The surface this nanobody covers is mostly helical, a patch of methionines and other hydrophobic side chains with charged residues alongside. It belongs to a DUF982 domain-containing protein from an unclassified Mesorhizobium.

Target sequence: MALHWFNPPVPVRTERPGIIRNVNNAEKAGEELMKWTKRGPCWDLAVRVCMAVIFDEMGAEEARKAFLAAAKEEGTLLPPNGK

Starting nanobody: QVQLQESGGGLVQPGGSLRLSCAASGFTSDISRMSWVRQAPGEGREWVSSIWTDDGTIYYADSVKGRFTIARDNVKNTLYLLMDSLKSDDTAVYYCARFSLRPFSPSWGQGTQVTVSS

Predicted complex (target, then binder):
């Protein structure tokens, strides 16, 4: 089971107020994307990049960057030090 | 639910050609990506080629570029891999995979053996 790790993780809000999810791999990023509603251009790219990364077609950093932009678009991104 | 069934594998001489097919059944209206992935004995899986089902964009691994062609027949819902100039290094089980949005994970076929020998 080879996961495609993000370093650093991307912190996002969850459905539950005050609960943060630190998204630390492309597989979890894809699962998170499926919960979101705006589904604009950054979301679309992040979905595609995560799929490619999971097949080792691209590096995990590409998925991390795309996911971060999609989280900003959705309005769910938290500062990196929200720990 | 998506089911994938590969066919067209076999034994072929170096320099030969094969066409693999992957019949897909089941419905999805999502963005999806169909891929060929291969696994040689004792090795991990190696991505070969992918096609995006919405805009038809195609990608190849460097190891097969110029020799393999991925194609999709939207009417038959069938994915193909046309393999030319086959080499012994191409010997592997070839899997068809489809990555859809829900669940966010690939579905795999059972695989078809390609053996390039002699």
């Amino acid at each position: 089971m080879a996961l495609h790790w993000f370093n650093p993780p991307v912190p996002v809000r969850t459905e539950r107020p005050g609960i943060i999810r630190n998204v630390n791999n492309a597989e979890k990023a894809g699962e998170e994307l499926m919960k979101w509603t705006k589904r604009g251009p950054c979301w679309d790219l992040a979905v595609r990049v995560c799929m490619a990364v999971i097949f080792d077609e691209m590096g995990a950093e590409e998925a991390r960057k795309a996911f971060l932009a999609a989280a900003k678009e959705e309005g769910t991104l938290l500062p990196p030090n929200g720990k | 639910q998506v089911q994938l069934q590969e066919s067209g594998g076999g034994l072929v001489q170096p320099g030969g050609s094969l066409r693999l097919s992957c019949a897909a059944s089941g419905f999805t209206s999502d963005i999806s990506r169909m891929s060929w992935v291969r696994q040689a004995p004792g090795e991990g899986r190696e991505w070969v080629s992918s096609i995006w089902t919405d805009d038809g964009t195609i990608y190849y691994a460097d190891s097969v570029k110029g020799r393999f062609t991925i194609a999709r027949d939207n009417v038959k819902n069938t994915l193909y891999l046309l393999m030319d100039s086959l080499k012994s290094d191409d010997t592997a089980v070839y899997y068809c995979a489809r990555f859809s949005l829900r669940p966010f994970s690939p579905s795999w076929g059972q695989g078809t053996q390609v053996t390039v020998s002699s």

Residues are numbered sequentially along each chain, not by an antibody scheme. Every mutation is in the nanobody, and each design is compared with its parent, the best design so far. All structures and binding effects here are computed, and only experiments could confirm them.

## Positions 52 and 97

The nanobody's Trp52, in CDR2, lies against the target's Arg48 and Met51, while Ala97 in CDR3 touches target Phe55. Does changing tryptophan 52 to aspartate and alanine 97 to phenylalanine leave the target more firmly bound?

No, the predicted hold is far weaker, and no reliable binding arrangement emerges. Losing a broad aromatic surface could be responsible, as could crowding target Phe55, but the two effects cannot be separated here.

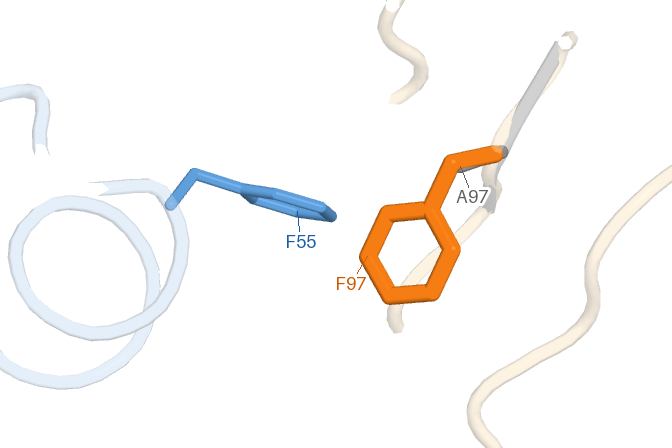
Alanine 97 to phenylalanine, overlaid on the parent's pose beside target Phe55, with the old side chain gray, the new one orange and the target blue. In every panel, a dashed line is a polar contact in that particular model; the discussion ignores those that don't recur across predictions.

## Position 35

Ser35 in CDR1 only grazes the target's Phe55. Is the interaction likely to be reinforced by mutating serine 35 to asparagine?

No, it is predicted to stay about the same. The asparagine does settle against target Phe55, but a polar amide may gain little from meeting a hydrophobic ring. The parent keeps its serine.

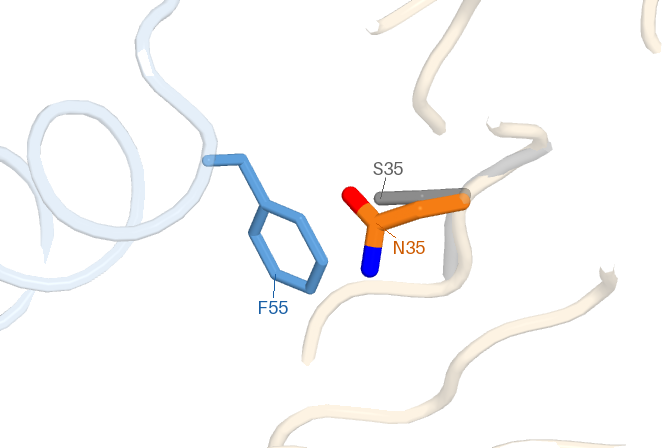
Serine 35 to asparagine, next to target Phe55.

## Positions 104 and 106

In CDR3, Phe104 sits among the target's Gly30, Met34, Cys50, Met51 and Ile54, and Pro106 rests on target Phe55. Would you class phenylalanine 104 to serine, together with proline 106 to methionine, as affinity-enhancing, affinity-reducing or neutral?

The pair is predicted to be strongly affinity-reducing, and the nanobody cannot be placed with confidence. Serine probably leaves a hydrophobic patch uncovered, and removing proline may loosen the loop. Either mutation could account for the loss.

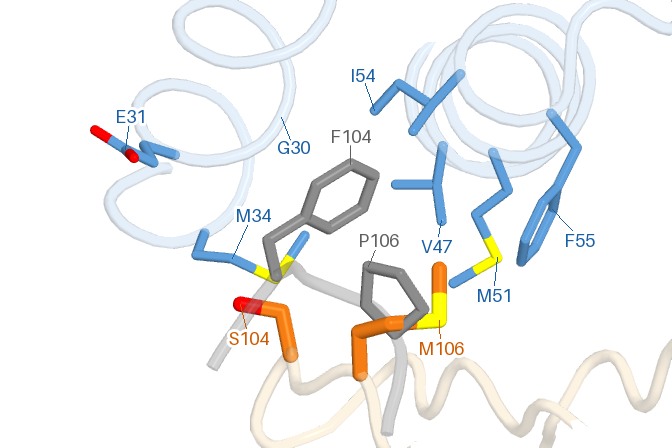
Phenylalanine 104 to serine and proline 106 to methionine, overlaid on the parent's pose with target Gly30, Met34, Met51, Ile54 and Phe55.

## Positions 54 and 97

Asp54 in CDR2 forms a salt bridge with the target's Arg48, and the nanobody's Ala97 meets target Phe55. Is the target held more tightly after mutating aspartate 54 to tryptophan and alanine 97 to aspartate?

No, modelled binding is much looser, with no trustworthy pose to inspect. The design removes a favorable charge pair and puts a charge beside a hydrophobic ring, both plausible costs.

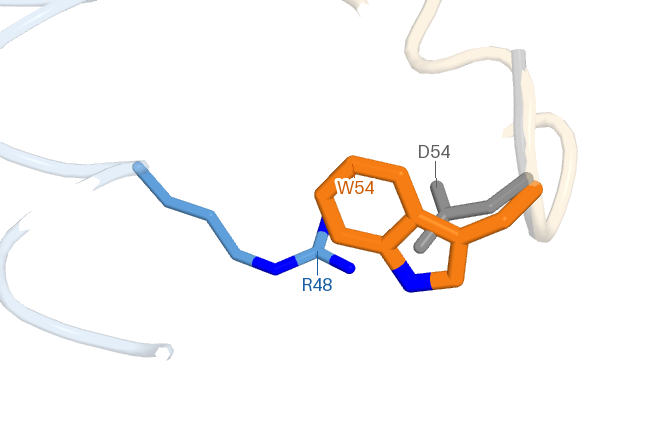
Aspartate 54 to tryptophan, overlaid on the parent's pose near target Arg48.

## Tyrosine at 33

Arg33 in CDR1 lies along the target's Met51 and Ala52 and makes a salt bridge with its Glu57. Is arginine 33 to tyrosine likely to strengthen the interaction?

No, it is expected to weaken it. The resulting placement is too uncertain to yield contacts. Tyrosine gives up the charge, and its rigid ring may fit poorly where a flexible chain lay.

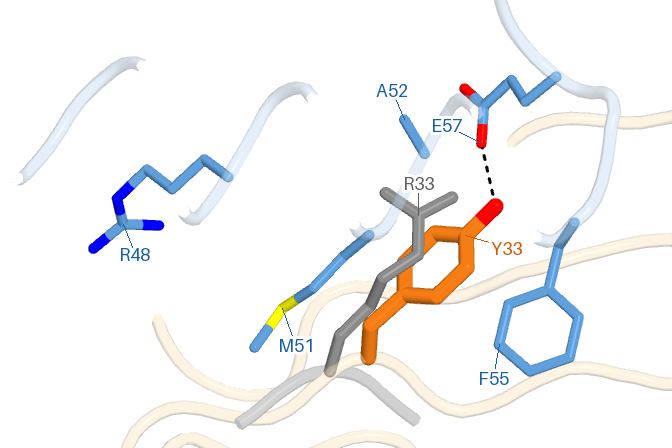
Arginine 33 to tyrosine, with target Arg48, Met51, Ala52, Phe55 and Glu57.

## Tryptophan at 101

Leu101 in CDR3 touches the target's Met34. Does leucine 101 to tryptophan raise affinity, lower it or leave it alone?

It lowers predicted affinity. Yet the tryptophan keeps target Met34 and reaches target Trp43, Val47 and Met51, while the nanobody's Pro106 picks up target Ile54. These contacts do not explain the decline, a reminder that touching more of the target need not improve a design.

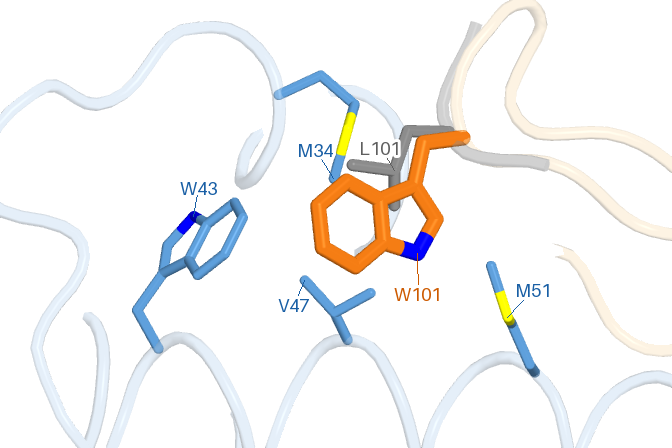
Leucine 101 to tryptophan, among target Met34, Trp43, Val47 and Met51.

## Positions 35 and 104

The nanobody's Ser35 skims target Phe55, and its Phe104 covers the patch around target Met34, Cys50 and Met51. Do serine 35 to aspartate and phenylalanine 104 to leucine give a firmer grip than the parent's?

No, the computed grip is weaker, and the nanobody shifts. Its Asp35 finds no lasting partner, and its Leu104 touches only target Glu27 and Ile54. Nanobody Arg33 and Phe99 both lose target Met51, and framework Trp47 loses target Glu57.

In exchange, nanobody Ile31 meets target Val47 and nanobody Asp55 forms a salt bridge with target Arg48, though nanobody Asp54 approaches the like-charged target Asp44. Leucine may be too small to anchor the original pose, but the new aspartate could also contribute.

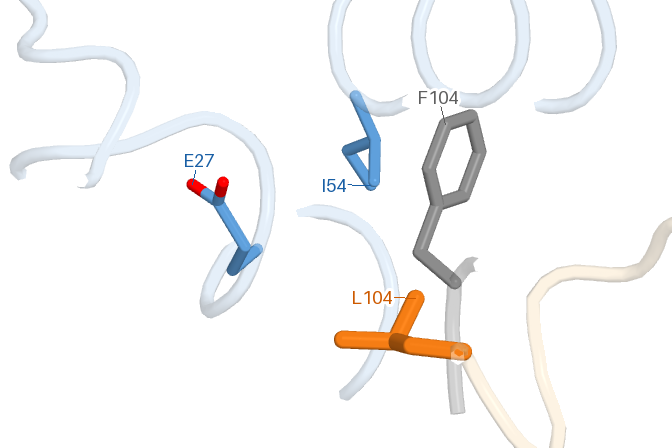
Phenylalanine 104 to leucine, with the parent overlaid on the new pose beside target Glu27 and Ile54.

## Positions 33 and 99

Phe99 in CDR3 presses against the target's Met51, Ile54 and Phe55, while nanobody Arg33 contacts target Met51, Ala52 and Glu57. Are arginine 33 to alanine and phenylalanine 99 to tyrosine likely to reinforce the interface?

No, they are predicted to undermine it severely, leaving no convincing complex. Alanine removes most of a contacting side chain, and tyrosine's hydroxyl may be unwelcome in hydrophobic surroundings. How the cost divides is unknown.

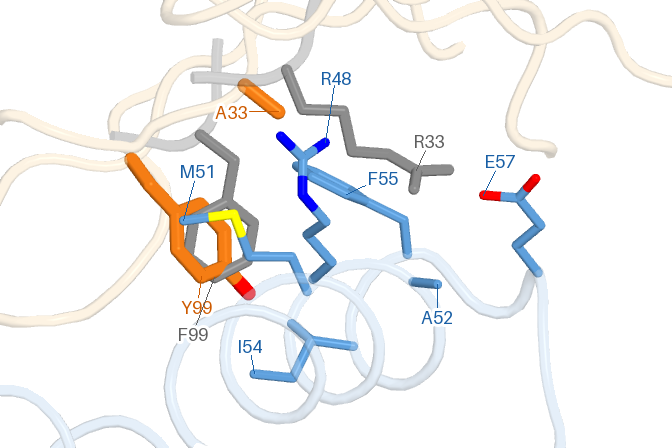
Arginine 33 to alanine and phenylalanine 99 to tyrosine, with target Met51, Ala52, Ile54, Phe55 and Glu57.

## Positions 99 and 101

The parent's Phe99 covers target Met51, Ile54 and Phe55, and its Leu101 meets target Met34. Where do phenylalanine 99 to tyrosine and leucine 101 to valine together fall: enhancing, reducing or neutral?

They sharply reduce computed affinity, and the pose is unresolved. Tyr99 has now appeared in two poor designs, which casts suspicion on it without isolating it. The shorter valine may also struggle to reach the target.

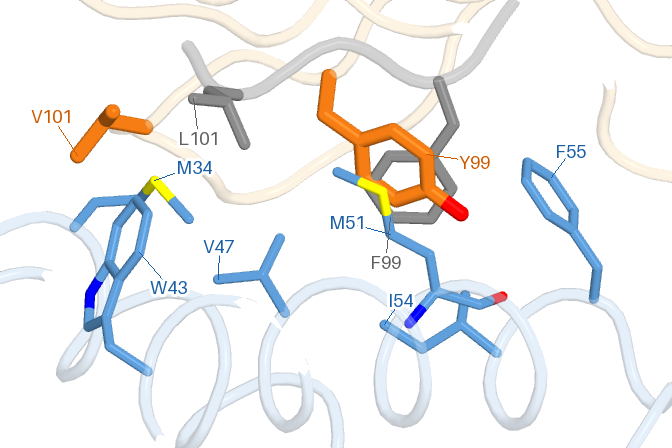
Phenylalanine 99 to tyrosine and leucine 101 to valine, with target Met34, Val47, Met51, Ile54 and Phe55.

## Tryptophan at 33

The nanobody's Arg33 runs past target Met51 and Ala52 and pairs with target Glu57. Would arginine 33 to tryptophan leave the target bound more firmly?

No, far less firmly in the prediction, with no dependable pose. Tryptophan fares worse than tyrosine did, which suggests that this position has limited room for bulky rings.

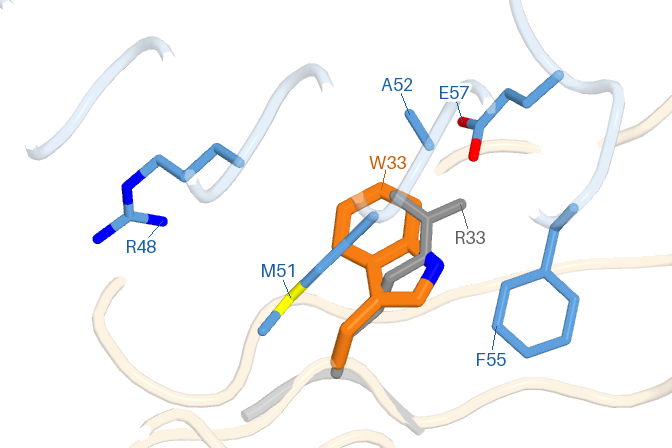
Arginine 33 to tryptophan, overlaid on the parent's pose with target Arg48, Met51, Ala52, Phe55 and Glu57.

## Position 104

Phe104 in CDR3 nestles against the target's Gly30, Met34, Cys50, Met51 and Ile54. Is phenylalanine 104 to tryptophan likely to reinforce the interaction?

Yes, the predicted interaction is stronger. Tryptophan keeps those contacts, adds target Val47 and forms a hydrogen bond to the backbone of target Glu27. Its larger ring probably fills the site better, and it offers an NH donor that phenylalanine lacks. This design becomes the parent.

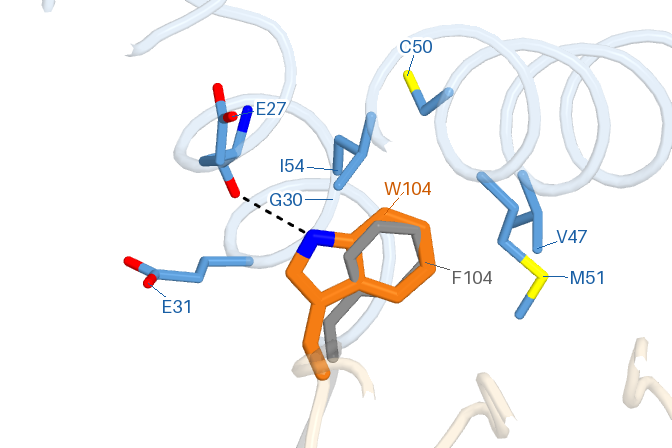
Phenylalanine 104 to tryptophan, among target Glu27, Gly30, Val47, Cys50, Met51 and Ile54.

## Positions 33 and 52

Nanobody Arg33 contacts target Met51 and Ala52 and bridges to target Glu57, while nanobody Trp52 leans on target Arg48 and Met51. How would you categorize arginine 33 to leucine plus tryptophan 52 to phenylalanine: a gain in affinity, a loss or neither?

It is a predicted gain. Leu33 gives up the salt bridge but touches target Met51, Ala52 and now Phe55. Phe52 retains only target Arg48, which gains a salt bridge from nanobody Asp55.

Leucine may suit this hydrophobic spot without a ring's bulk, and the smaller residue at 52 may let CDR2 settle around the target's arginine. Neither mutation is tested alone, and both join Trp104 in the new parent.

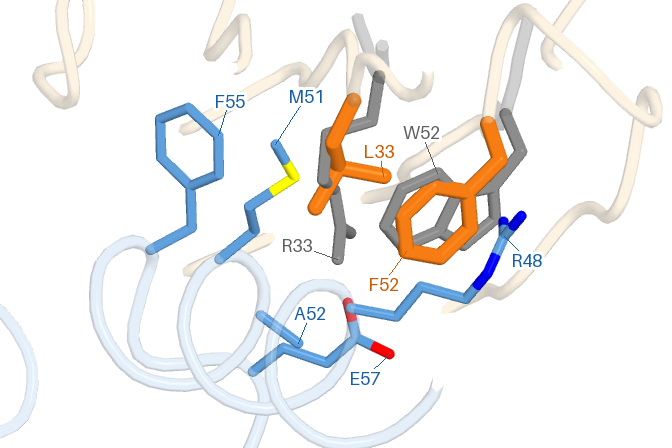
Arginine 33 to leucine and tryptophan 52 to phenylalanine, with target Arg48, Met51, Ala52, Phe55 and Glu57.

## Alanine at 101

In this parent, Leu101 still rests on the target's Met34. Does leucine 101 to alanine tighten the hold?

No, the modelled hold is far weaker. Alanine still touches target Met34, but nanobody Trp104 loses its packing against target Glu27. Leucine's shape may both cover the methionine better and help position the loop.

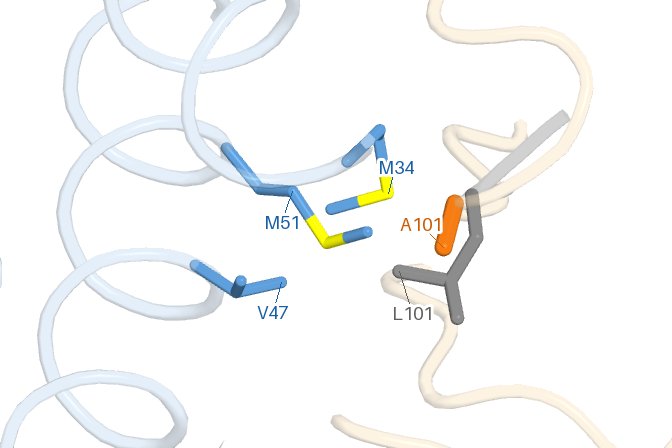
Leucine 101 to alanine, near target Met34, Val47 and Met51.

## Position 103

Pro103 in CDR3 makes no consistent contact with the target. Is the interaction likely to benefit from mutating proline 103 to serine?

No, it is predicted to suffer greatly. Serine finds no partner either. Nanobody Leu101 gains target Val47, but packing is lost between nanobody Trp47 and target Phe55, and between nanobody Trp104 and target Glu27. Proline restricts the backbone, so it probably holds CDR3 in a useful shape.

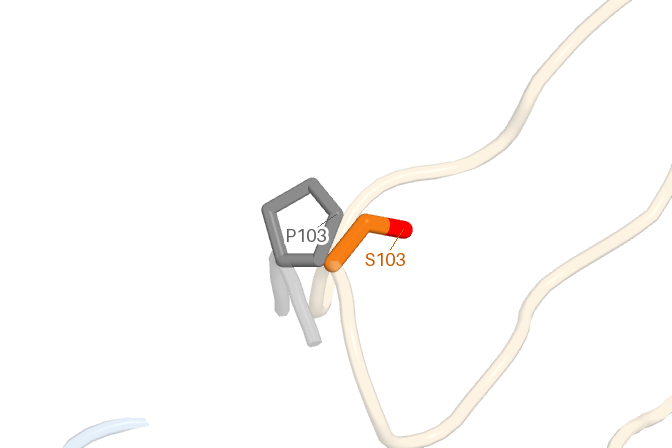
Proline 103 to serine, with no target residue near enough to draw.

## Position 32

Ser32 in CDR1 just brushes the target's Met51. Should serine 32 to alanine count as affinity-enhancing, affinity-reducing or neutral?

It is computed to be affinity-reducing. Alanine makes no stable contact, and although framework Trp108 gains target Met1, nanobody Trp104 again loses its packing with target Glu27. The serine hydroxyl may support the local loop structure, but the contacts give no clear cause.

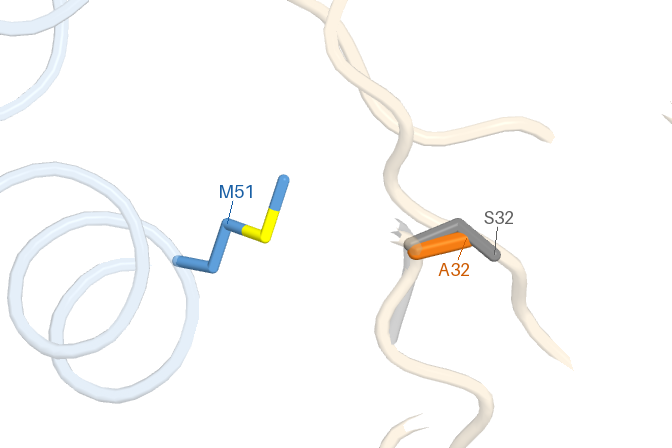
Serine 32 to alanine, beside target Met51.

## Phenylalanine at 101

The nanobody's Leu101 has target Met34 as its partner. Is the target bound more firmly after changing leucine 101 to phenylalanine?

No, predicted binding is far weaker, and no credible pose remains. Smaller and larger replacements have both fared poorly, so leucine's particular shape seems to matter more than hydrophobicity alone.

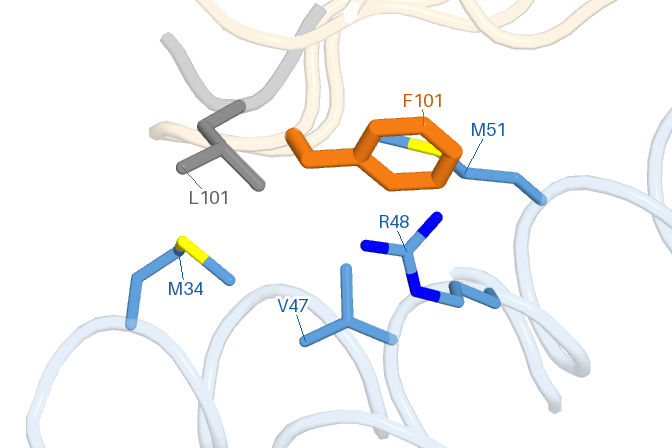
Leucine 101 to phenylalanine, overlaid on the parent's pose with target Met34, Val47, Arg48 and Met51.

## What this target wants

The best design carries arginine 33 to leucine, tryptophan 52 to phenylalanine and phenylalanine 104 to tryptophan. It is predicted to bind far better than the starting nanobody, with moderate confidence in the modelled interface.

Final nanobody: QVQLQESGGGLVQPGGSLRLSCAASGFTSDISLMSWVRQAPGEGREWVSSIFTDDGTIYYADSVKGRFTIARDNVKNTLYLLMDSLKSDDTAVYYCARFSLRPWSPSWGQGTQVTVSS

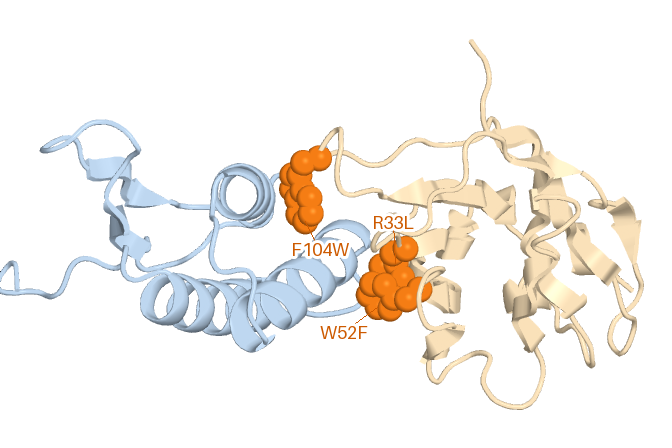
The whole final complex, with the target pale blue, the nanobody pale orange and the side chains that differ from the start as orange spheres.

The predictions favor closely fitted hydrophobic cover over the target's Met34, Met51, Ile54 and Phe55. On the nanobody, that means tryptophan at 104, which combines broad packing with a hydrogen bond to the target's backbone, supported by Phe99, Leu101 and Leu33. The nanobody's Ser35, Trp47, Ala97, Pro106 and Trp108 complete the enclosure of target Phe55. Nearby, target Arg48 is met by the nanobody's aromatic Phe52 and acidic Asp54 and Asp55, while the starting salt bridge to target Glu57 appears dispensable.

The predictions also favor keeping the nanobody's Pro103 and Ser32, however little they touch the target. They argue against bulky rings at 33 and against either shrinking or enlarging Leu101. More tentatively, since these mutations came only in pairs, they discourage smaller residues at 104, tyrosine at 99, bulk or charge at 97, aspartate at 35 or 52, and the loss of Asp54.